Changing a nanobody's contacts with a thioesterase domain-containing protein

A surface that mixes charged side chains, nonpolar patches and exposed backbone poses a chemical problem: a binder must cover the nonpolar parts without leaving polar groups buried and unpaired. The target here, a thioesterase domain-containing protein from Pseudomonadota, presented such a surface to a nanobody. All structures were modelled, and every effect on binding is a prediction drawn from them, with nothing measured.

Target sequence: MPETPEGFAPLNRTSPYLALVGPLFQKARPGRTLQVGMRIEARHANHAGAAHIGILCLLADIAMGYATALSTEPPTPVGTVNLSLDFVSTAKVGDWIESEVEVVRVGRRLAFASCYLLVEGRRVARASTALNVVAQT

Starting nanobody: EVQLVESGGGLVQPGRSLTLSCAASGFTIDNIWMGWYRQAPGKQRELVAAIYGGRTNYADSVKGRFTISRDNAKNSIYLQMNSLRPEDTALYYCAAIDAGHSDRYEYWGQGTQVTVSS

Here is the predicted structure of the unmutated complex.
């Protein structure tokens, strides 16, 4: 509890994968895209004590998906078609990683976003995504 | 099985109040966008009020008169409708949209009729 930065509230998704790797947290900001964050724990680490790059992929995917969907009112449900990351520095057990998402475009069929993952302002990953817009039936 | 069930509609005189309820089952509403829509005969369905986390939004036509709220313990949202006008007459729907990636849920209730008539 004392480790969660101010303004972040639980992202209480019950999907089996998020239950396994979470908890994740969200922060809504007026006039800015939603942030998603998490604390790196020992179970997220590789043999060297650094966050496994797989958890960075998960965090980026969730952050860009939520920020994109919630950038419209009502939300635009989306599904990931492409996810690309560059891993530019490491995160360690104990680090808080948070996203800064830019929603590039929400079209009729496709949406696009990018983000950085940050530890105390230091970029640990750069990501981009292409998302399909889920048609309302 | 996901289900949304609206209740609380009825016939009321102008200037009176109603409270609509929407009970959700099959998911928890904590981090789900939920909204009230309405559709009058011959008109397009319109978003009236929405809630996500601590954030609410309202259509201009209902601001100051309608209030959306959420009770996570009862897994329900509510629409308090004050100072009702004949123009508020419509079938009111509850909707839920899961903004997550792994499962995309867009669900609608069957609707509850609100009729405002002198």
């Amino acid at each position: 509890m004392p480790e969660t930065p101010e303004g972040f509230a639980p992202l209480n998704r019950t999907s089996p994968y998020l239950a396994l790797v979470g908890p994740l947290f969200q922060k809504a900001r007026p006039g800015r895209t939603l942030q998603v964050g998490m604390r790196i724990e020992a179970r997220h680490a590789n043999h060297a004590g650094a966050a496994h790059i797989g958890i960075l992929c998960l965090l980026a995917d969730i952050a860009m998906g939520y920020a994109t969907a919630l950038s419209t009112e009502p939300p635009t449900p989306v599904g990931t078609v492409n996810l690309s990351l560059d891993f530019v520095s490491t995160a360690k057990v104990g680090d808080w990683i948070e996203s800064e998402v830019e929603v590039v475009r929400v079209g009729r069929r496709l949406a696009f976003a990018s983000c950085y993952l940050l530890v105390e302002g230091r970029r640990v990953a750069r990501a981009s995504t292409a998302l399909n817009v889920v048609a309302q039936t | 099985e996901v289900q949304l069930v609206e209740s609380g509609g009825g016939l009321v005189q102008p200037g009176r109040s109603l409270t609509l309820s929407c009970a959700a089952s099959g998911f928890t509403i904590d981090n789900i966008w939920m909204g009230w829509y309405r559709q009058a005969p011959g008109k397009q369905r319109e978003l009236v009020a929405a809630i996500y986390g601590g954030r609410t939004n309202y259509a201009d036509s209902v601001k100051g008169r309608f209030t959306i709220s959420r009770d996570n313990a009862k897994n329900s949202i509510y629409l308090q409708m004050n100072s009702l006008r004949p123009e508020d007459t419509a079938l009111y729907y509850c909707a839920a949209i899961d903004a997550g990636h792994s499962d995309r849920y867009e669900y609608w209730g069957q609707g509850t009729q609100v009729t405002v008539s002198s």

Numbering runs sequentially along each chain and follows no antibody scheme. In the binder's first binding loop, CDR1, Asp30 and Asn31 hydrogen-bonded to target Asn12, while Trp33 lay against target Glu73, Pro74 and Pro75. In CDR2, Tyr52 met target Gln26 and Leu70, and Asn57 met target Glu73. In CDR3, Asp98 paired with target Arg13, Ile97 and Ala99 made nonpolar contacts, and His101 rested on a target helix. Each mutant was made from the current lead, initially this design, and compared with it.

Mutant 1. Changing Asn31 to Phe and Asn57 to Ser was predicted to be neutral, and neither change was kept. Asn31 had touched target Leu11 and hydrogen-bonded to the Asn12 backbone, whereas the phenyl ring lay on target Ala9 and Gln26. Ser57 replaced packing against target Glu73 with a hydrogen bond. Elsewhere, binder Gly100 gained a backbone hydrogen bond with target Val78 and binder Asp30 lost its bond to target Asn12, so gains and losses may have cancelled.

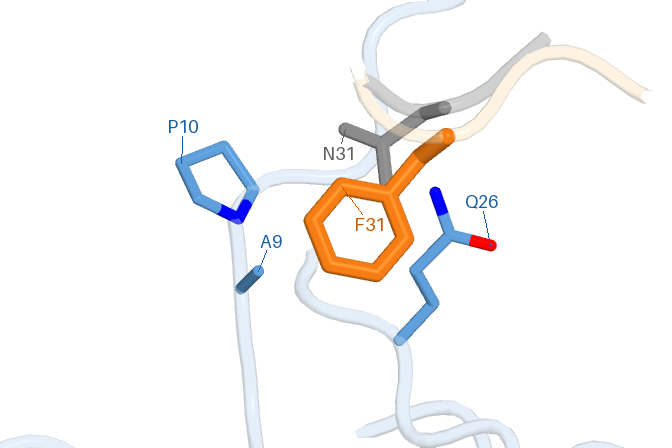
Asn31 to Phe near target Ala9, Pro10 and Gln26, with the old binder laid onto the new pose, the old side chain gray, the new one orange and target residues blue. Throughout, dashed lines are the polar contacts of just the one model drawn; the discussion ignores those that don't recur across predictions.

Mutant 2. With Asp98 to Thr and Arg104 to Trp, predicted affinity stayed about level and the current lead stood. In CDR3, Thr98 gave up the salt bridge to target Arg13 and bonded to it through backbone instead. Arg104 had only grazed the target, while the large indole covered target Pro75, Thr76, Pro77 and Gln136. The added packing may have merely offset the loss of the charge pair and of some CDR1 contacts.

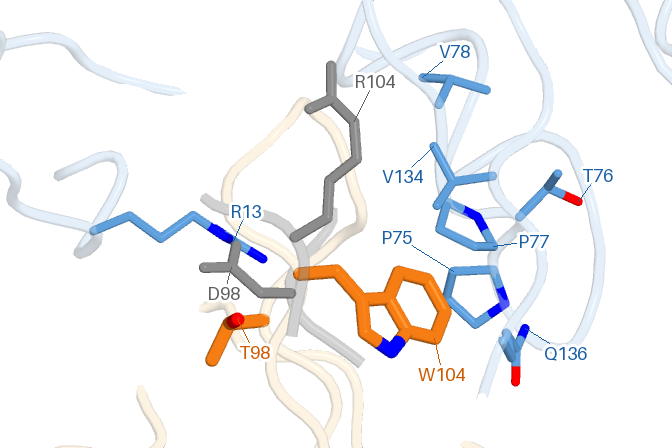
Arg104 to Trp and Asp98 to Thr, with target Arg13, Pro75, Thr76, Pro77 and Gln136.

Mutant 3. His101 to Gln with Glu106 to Asn was strongly disfavored by the calculation. His101 had packed against Asp61, Ile62 and Gly65 of the target helix and hydrogen-bonded to the Asp61 backbone, while Glu106 scarcely reached target Gln136. The mutant could not be placed reliably. Losing a flat ring that fitted over a helical glycine is the likelier cause, although the changes were not tested separately.

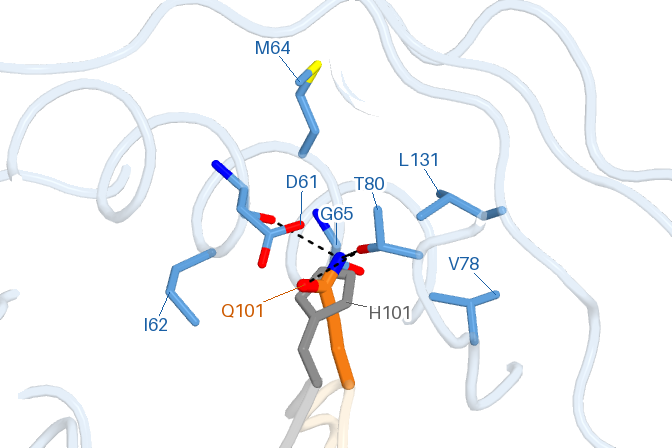
His101 to Gln among target Asp61, Ile62, Gly65 and Thr80.

Mutant 4. Changing Asn57 to Arg alone made the modelled interaction weaker. Asn57 had rested against target Glu73, and an arginine might seem a natural partner for that acid, but no dependable complex emerged to show its contacts. A nearby opposite charge was evidently not enough.

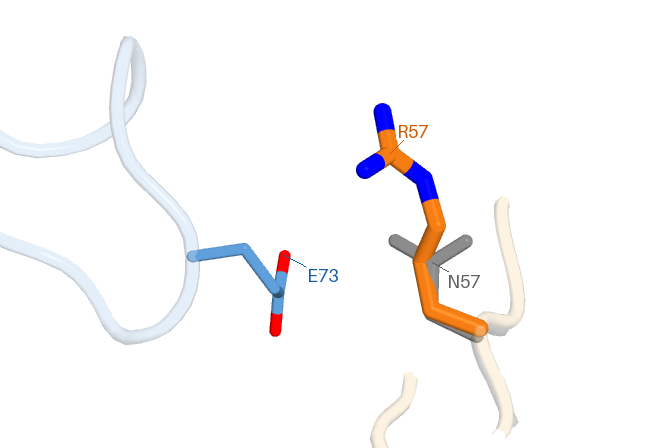
Asn57 to Arg beside target Glu73.

Mutant 5. Tyr52 to Phe raised predicted affinity, and this mutant became the current lead. Removing the hydroxyl cost a hydrogen bond to target Gln26, but the ring stayed on target Leu70 and reached Ala28. The binder shifted, bringing its Ala99 onto target Thr76 and Pro77 while CDR1 gave up some contacts with target Leu11 and Asn12. A plain ring probably suited its nonpolar neighbors better, though the benefit may also have come from the shift.

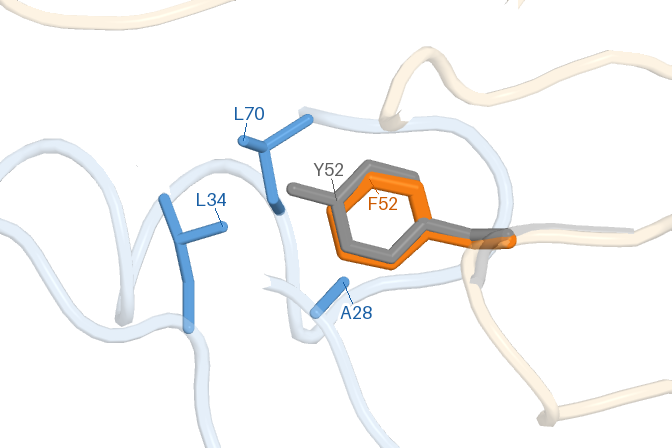
Tyr52 to Phe with target Ala28, Leu34 and Leu70, the old binder laid onto the new pose.

Mutant 6. Gly53 to Trp together with Ala99 to Trp was computed to be highly unfavorable. Gly53 in CDR2 had just brushed target Ala28, and the methyl group of Ala99 had nestled against target Pro75, Thr76 and Pro77. The model found no convincing arrangement for the mutant. There may have been too little room for an indole at one or both positions.

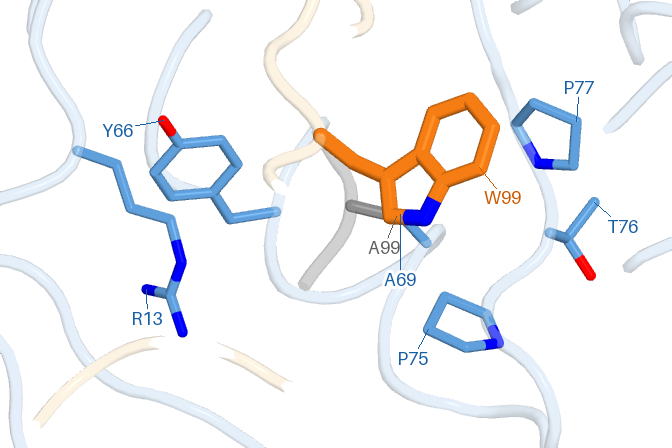
Ala99 to Trp with target Tyr66, Ala69, Pro75, Thr76 and Pro77.

Mutant 7. On changing Asp30 to Glu and Arg55 to Lys, predicted affinity fell sharply. Binder position 30 had little contact before or after. Arg55 in CDR2, however, had formed a salt bridge with target Glu73 and a hydrogen bond to the Leu70 backbone, and lysine held neither. Both changes preserved charge, which suggests that arginine's branched, planar group bridged partners that a single amine could not.

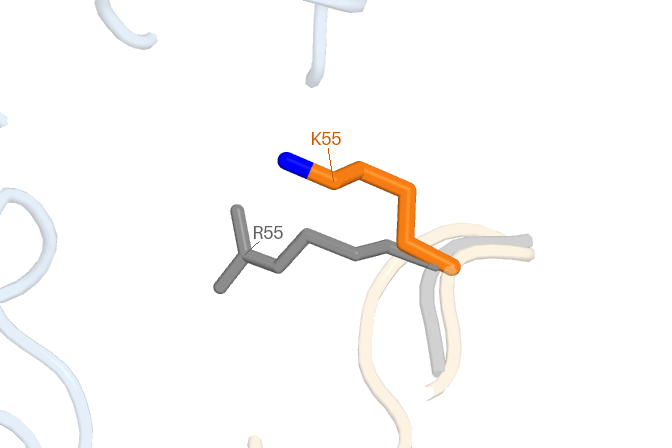
Arg55 to Lys, with the old binder laid onto the new pose and no target residue near enough to draw.

Mutant 8. The combination of Asn31 to His, Gly54 to Ile and Asp103 to Gln was predicted to be deleterious. In the current lead, Asn31 hydrogen-bonded to the backbone of target Gln26 and Ala28, and histidine offered only packing along that stretch. Ile54 gained contact with target Pro30, but Gln103 lost the aspartate's salt bridge to target Arg13, and binder Phe52 left target Ala28. The new packing apparently did not repay these losses.

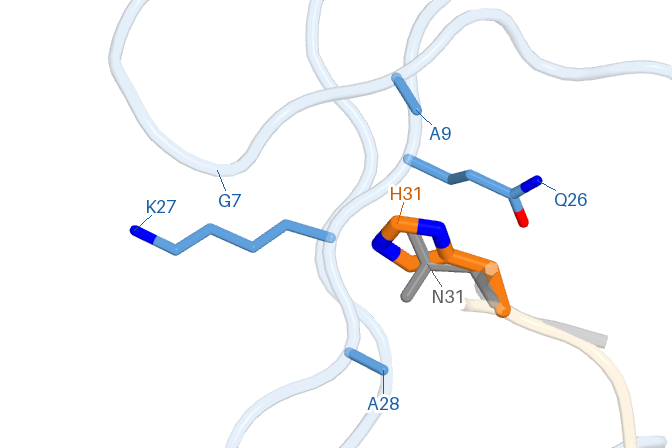
Asn31 to His near target Ala9, Gln26, Lys27 and Ala28.

Mutant 9. Asp98 to Glu with Arg104 to Tyr weakened the modelled interaction. Where Asp98 had simply touched target Arg13, the longer acid made a salt bridge and a hydrogen bond to its backbone. Tyr104 still lay on target Pro77 and Gln136 but lacked the arginine's bond to the Pro75 backbone. Binder Ala99 and Gly100 also lost contacts along target Thr76 to Val78, so a local gain may have been outweighed by poorer seating of CDR3.

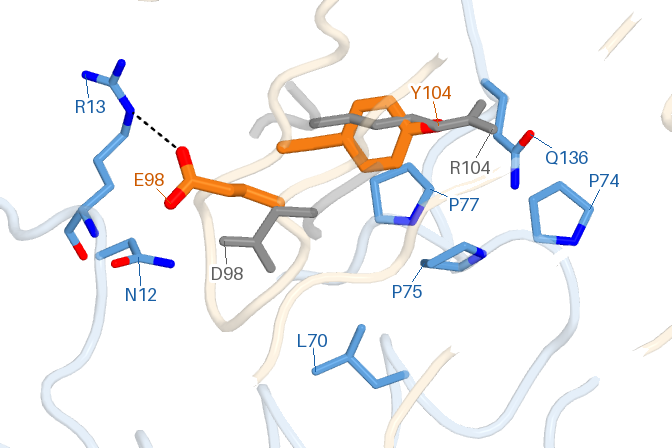
Arg104 to Tyr and Asp98 to Glu, with target Arg13, Pro75, Pro77 and Gln136.

Mutant 10. Phe52 to Tyr, Ile97 to Glu and Arg104 to Lys were together heavily disfavored by the calculation. No trustworthy complex was obtained. The first change undid an earlier gain, the second put a charge where isoleucine had touched target Pro75, and the third removed the arginine bonded to that proline's backbone. Any of them could have contributed.

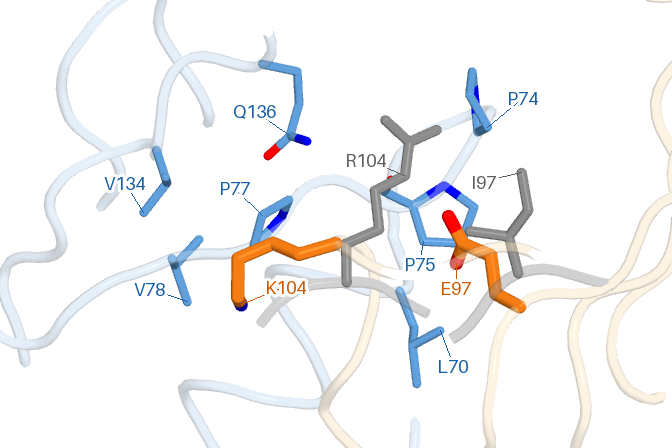
Arg104 to Lys and Ile97 to Glu near target Pro75, Pro77 and Gln136, the mutant laid onto the earlier design's pose.

Mutant 11. After Arg55 to Val and Ser102 to Ile, predicted affinity fell. Valine found target Gly31 and Arg32 but could not reproduce the arginine's polar bonds to target Leu70 and Glu73. Ile102 kept the serine's backbone hydrogen bond with target Val78 and added nothing evident. As in mutant 7, the loss of Arg55 seems the likelier explanation.

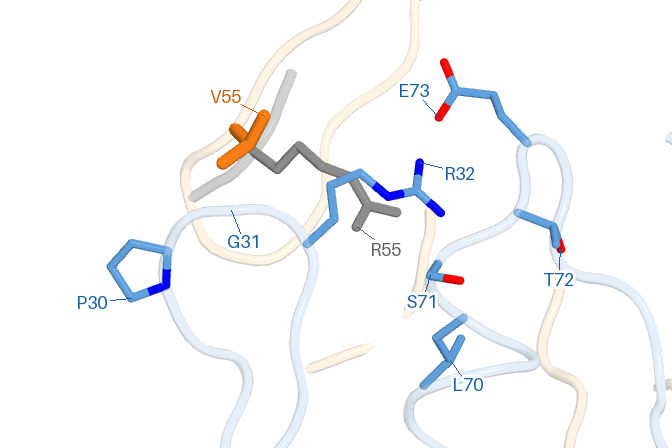
Arg55 to Val with target Gly31, Arg32, Leu70 and Glu73.

Mutant 12. Changing Asn31 to Ser and Ala99 to Glu made the modelled interaction much weaker, and left the binder's placement uncertain. Serine may have been too short to keep the asparagine's bonds to the target backbone at Gln26 and Ala28. Glutamate brought bulk and charge to the alanine's place against target Pro75 to Pro77. Together with mutant 6, this suggested that binder position 99 needed to stay small.

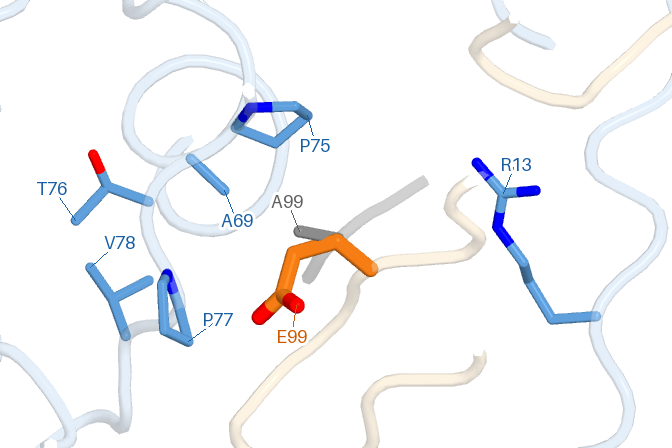
Ala99 to Glu with target Arg13, Pro75, Thr76 and Pro77.

Mutant 13. Ile32 to His with Phe52 to Trp was predicted to be severely deleterious. Ile32 had made only glancing contact with target Asn12, while Phe52 had sat against target Ala28 and Leu70. The new contacts could not be modelled with confidence. The indole may have been too large for that patch, or histidine may have disturbed CDR1.

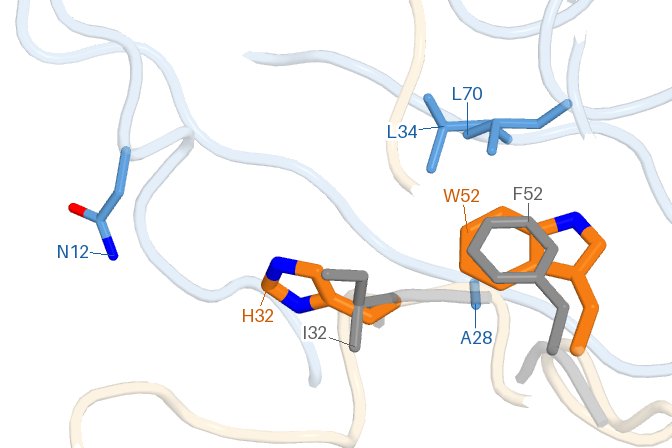
Phe52 to Trp and Ile32 to His, with target Asn12, Ala28, Leu34 and Leu70.

Mutant 14. Asn31 to Asp, Arg55 to Tyr and Arg104 to Gln produced a steep fall in predicted affinity. Each original residue had hydrogen-bonded to target backbone: Asn31 at Gln26 and Ala28, Arg55 at Leu70, and Arg104 at Pro75. The changes also made the binder more negative. With all three loops altered and no reliable structure, the cause could not be assigned.

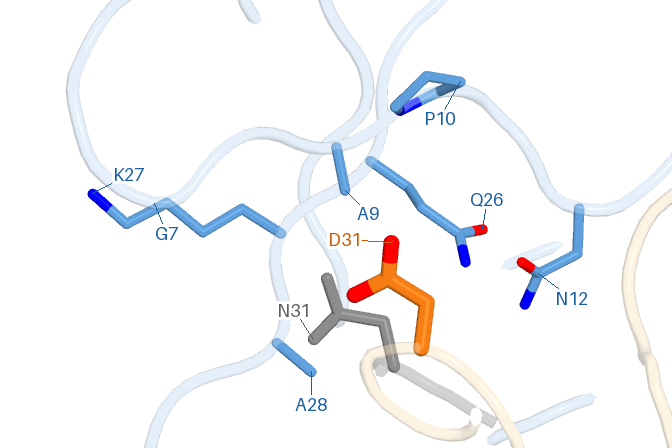
Asn31 to Asp near target Asn12, Gln26 and Ala28, the mutant laid onto the earlier design's pose.

Mutant 15. Asn31 to Phe, Ser102 to Tyr and Asp103 to Ser were jointly computed to be favorable, and all three entered the current lead. Phe31 traded the asparagine's hydrogen bonds for packing across target Ala9, Gln26, Lys27 and Ala28, and its backbone bonded to target Arg13. Tyr102 kept the backbone pairing with target Val78 and added contact with Gly79 and Val134. Ser103 gave up the salt bridge to target Arg13, and binder His101 lost its bond to the target Asp61 backbone. The aromatic packing plausibly outweighed the losses, but no change can be credited alone, and Phe31 had also appeared in the neutral mutant 1.

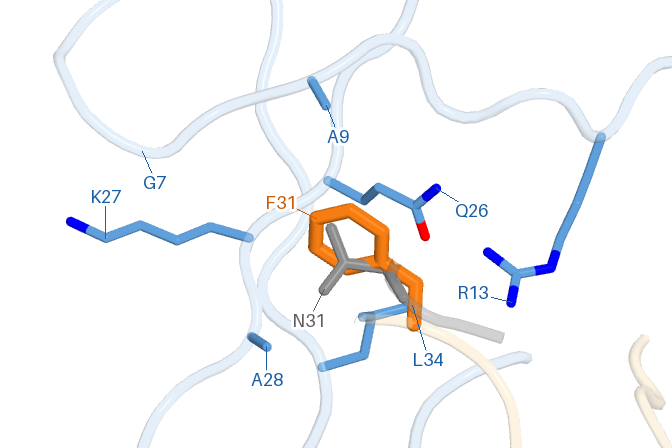
Asn31 to Phe with target Ala9, Arg13, Gln26, Lys27 and Ala28.

Mutant 16. With Ala50 to Lys and Asp98 to Gln, the modelled interaction became far weaker. Ala50 had sat at the edge of target Glu73, and Asp98 formed a salt bridge with target Arg13 in the current lead. No credible binding arrangement was found. Neutralizing Asp98 may have been costly with binder Asp103 already gone, or lysine may have crowded CDR2. Mutant 2 had lost the same acid without a net penalty, in a different setting.

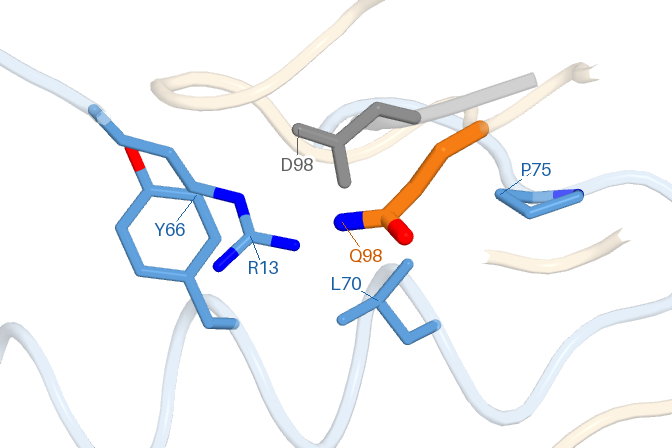
Asp98 to Gln near target Arg13, Tyr66, Leu70 and Pro75, the mutant laid onto the earlier design's pose.

Mutant 17. Asn57 to Tyr with Tyr105 to Thr was predicted to be beneficial, and both changes were kept. Tyr57 lay against target Glu73 as the asparagine had, and binder framework residue Leu47 joined it there. Binder position 105 had no lasting target contact before or after. A ring may cover the glutamate's side chain better than asparagine, serine or arginine did, but the contacts explain little of this gain.

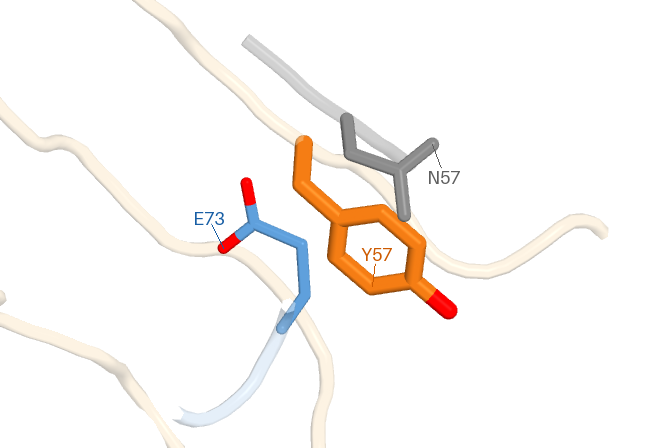
Asn57 to Tyr beside target Glu73.

Mutant 17 was the best design overall, with predicted affinity far above that of the start. It carried Asn31 to Phe, Tyr52 to Phe, Asn57 to Tyr, Ser102 to Tyr, Asp103 to Ser and Tyr105 to Thr.

Final nanobody: EVQLVESGGGLVQPGRSLTLSCAASGFTIDFIWMGWYRQAPGKQRELVAAIFGGRTYYADSVKGRFTISRDNAKNSIYLQMNSLRPEDTALYYCAAIDAGHYSRTEYWGQGTQVTVSS

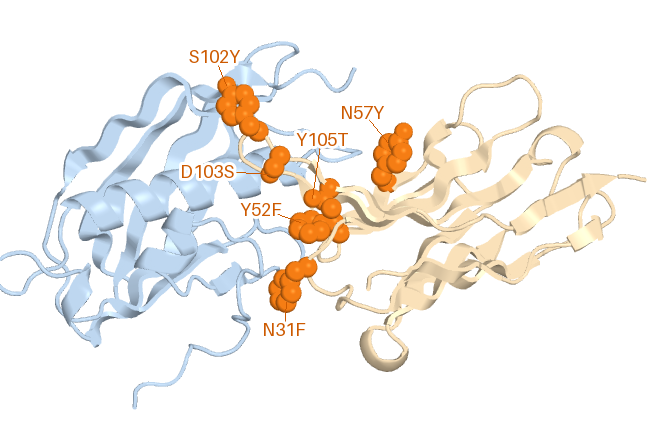
The whole final complex, with the target pale blue, the binder pale orange and the side chains that differ from the start as orange spheres.

Against this target, the predictions favor rings of suitable size on the packing surfaces: binder Phe52 on target Leu70, Phe31 on target Ala9 and Gln26 to Ala28, Tyr102 on target Gly79 and Val134, and His101 on the target helix around Asp61. Of these, only Phe52 was supported by a single change. The target's proline-rich loop is best met by binder Trp33, a nonpolar Ile97 and a small Ala99.

They also favor specific polar partners. Target Glu73 takes a salt bridge from binder Arg55, a hydrogen bond from Trp33 and packing from Tyr57 and Leu47, while target Arg13 pairs with binder Asp98. Exposed target backbone is satisfied at Leu70 by binder Arg55, at Pro75 by binder Arg104, and at Val78 by the backbone of binder Gly100 and Tyr102.

The calculations disfavor tyrosine at binder position 52 and arginine at 57. Less certainly, because the changes came in combinations, they disfavor replacing Arg55 or His101, adding bulk or charge at 99, putting tryptophan at 52, and gaining a side-chain contact at the expense of CDR3's backbone hydrogen bonds.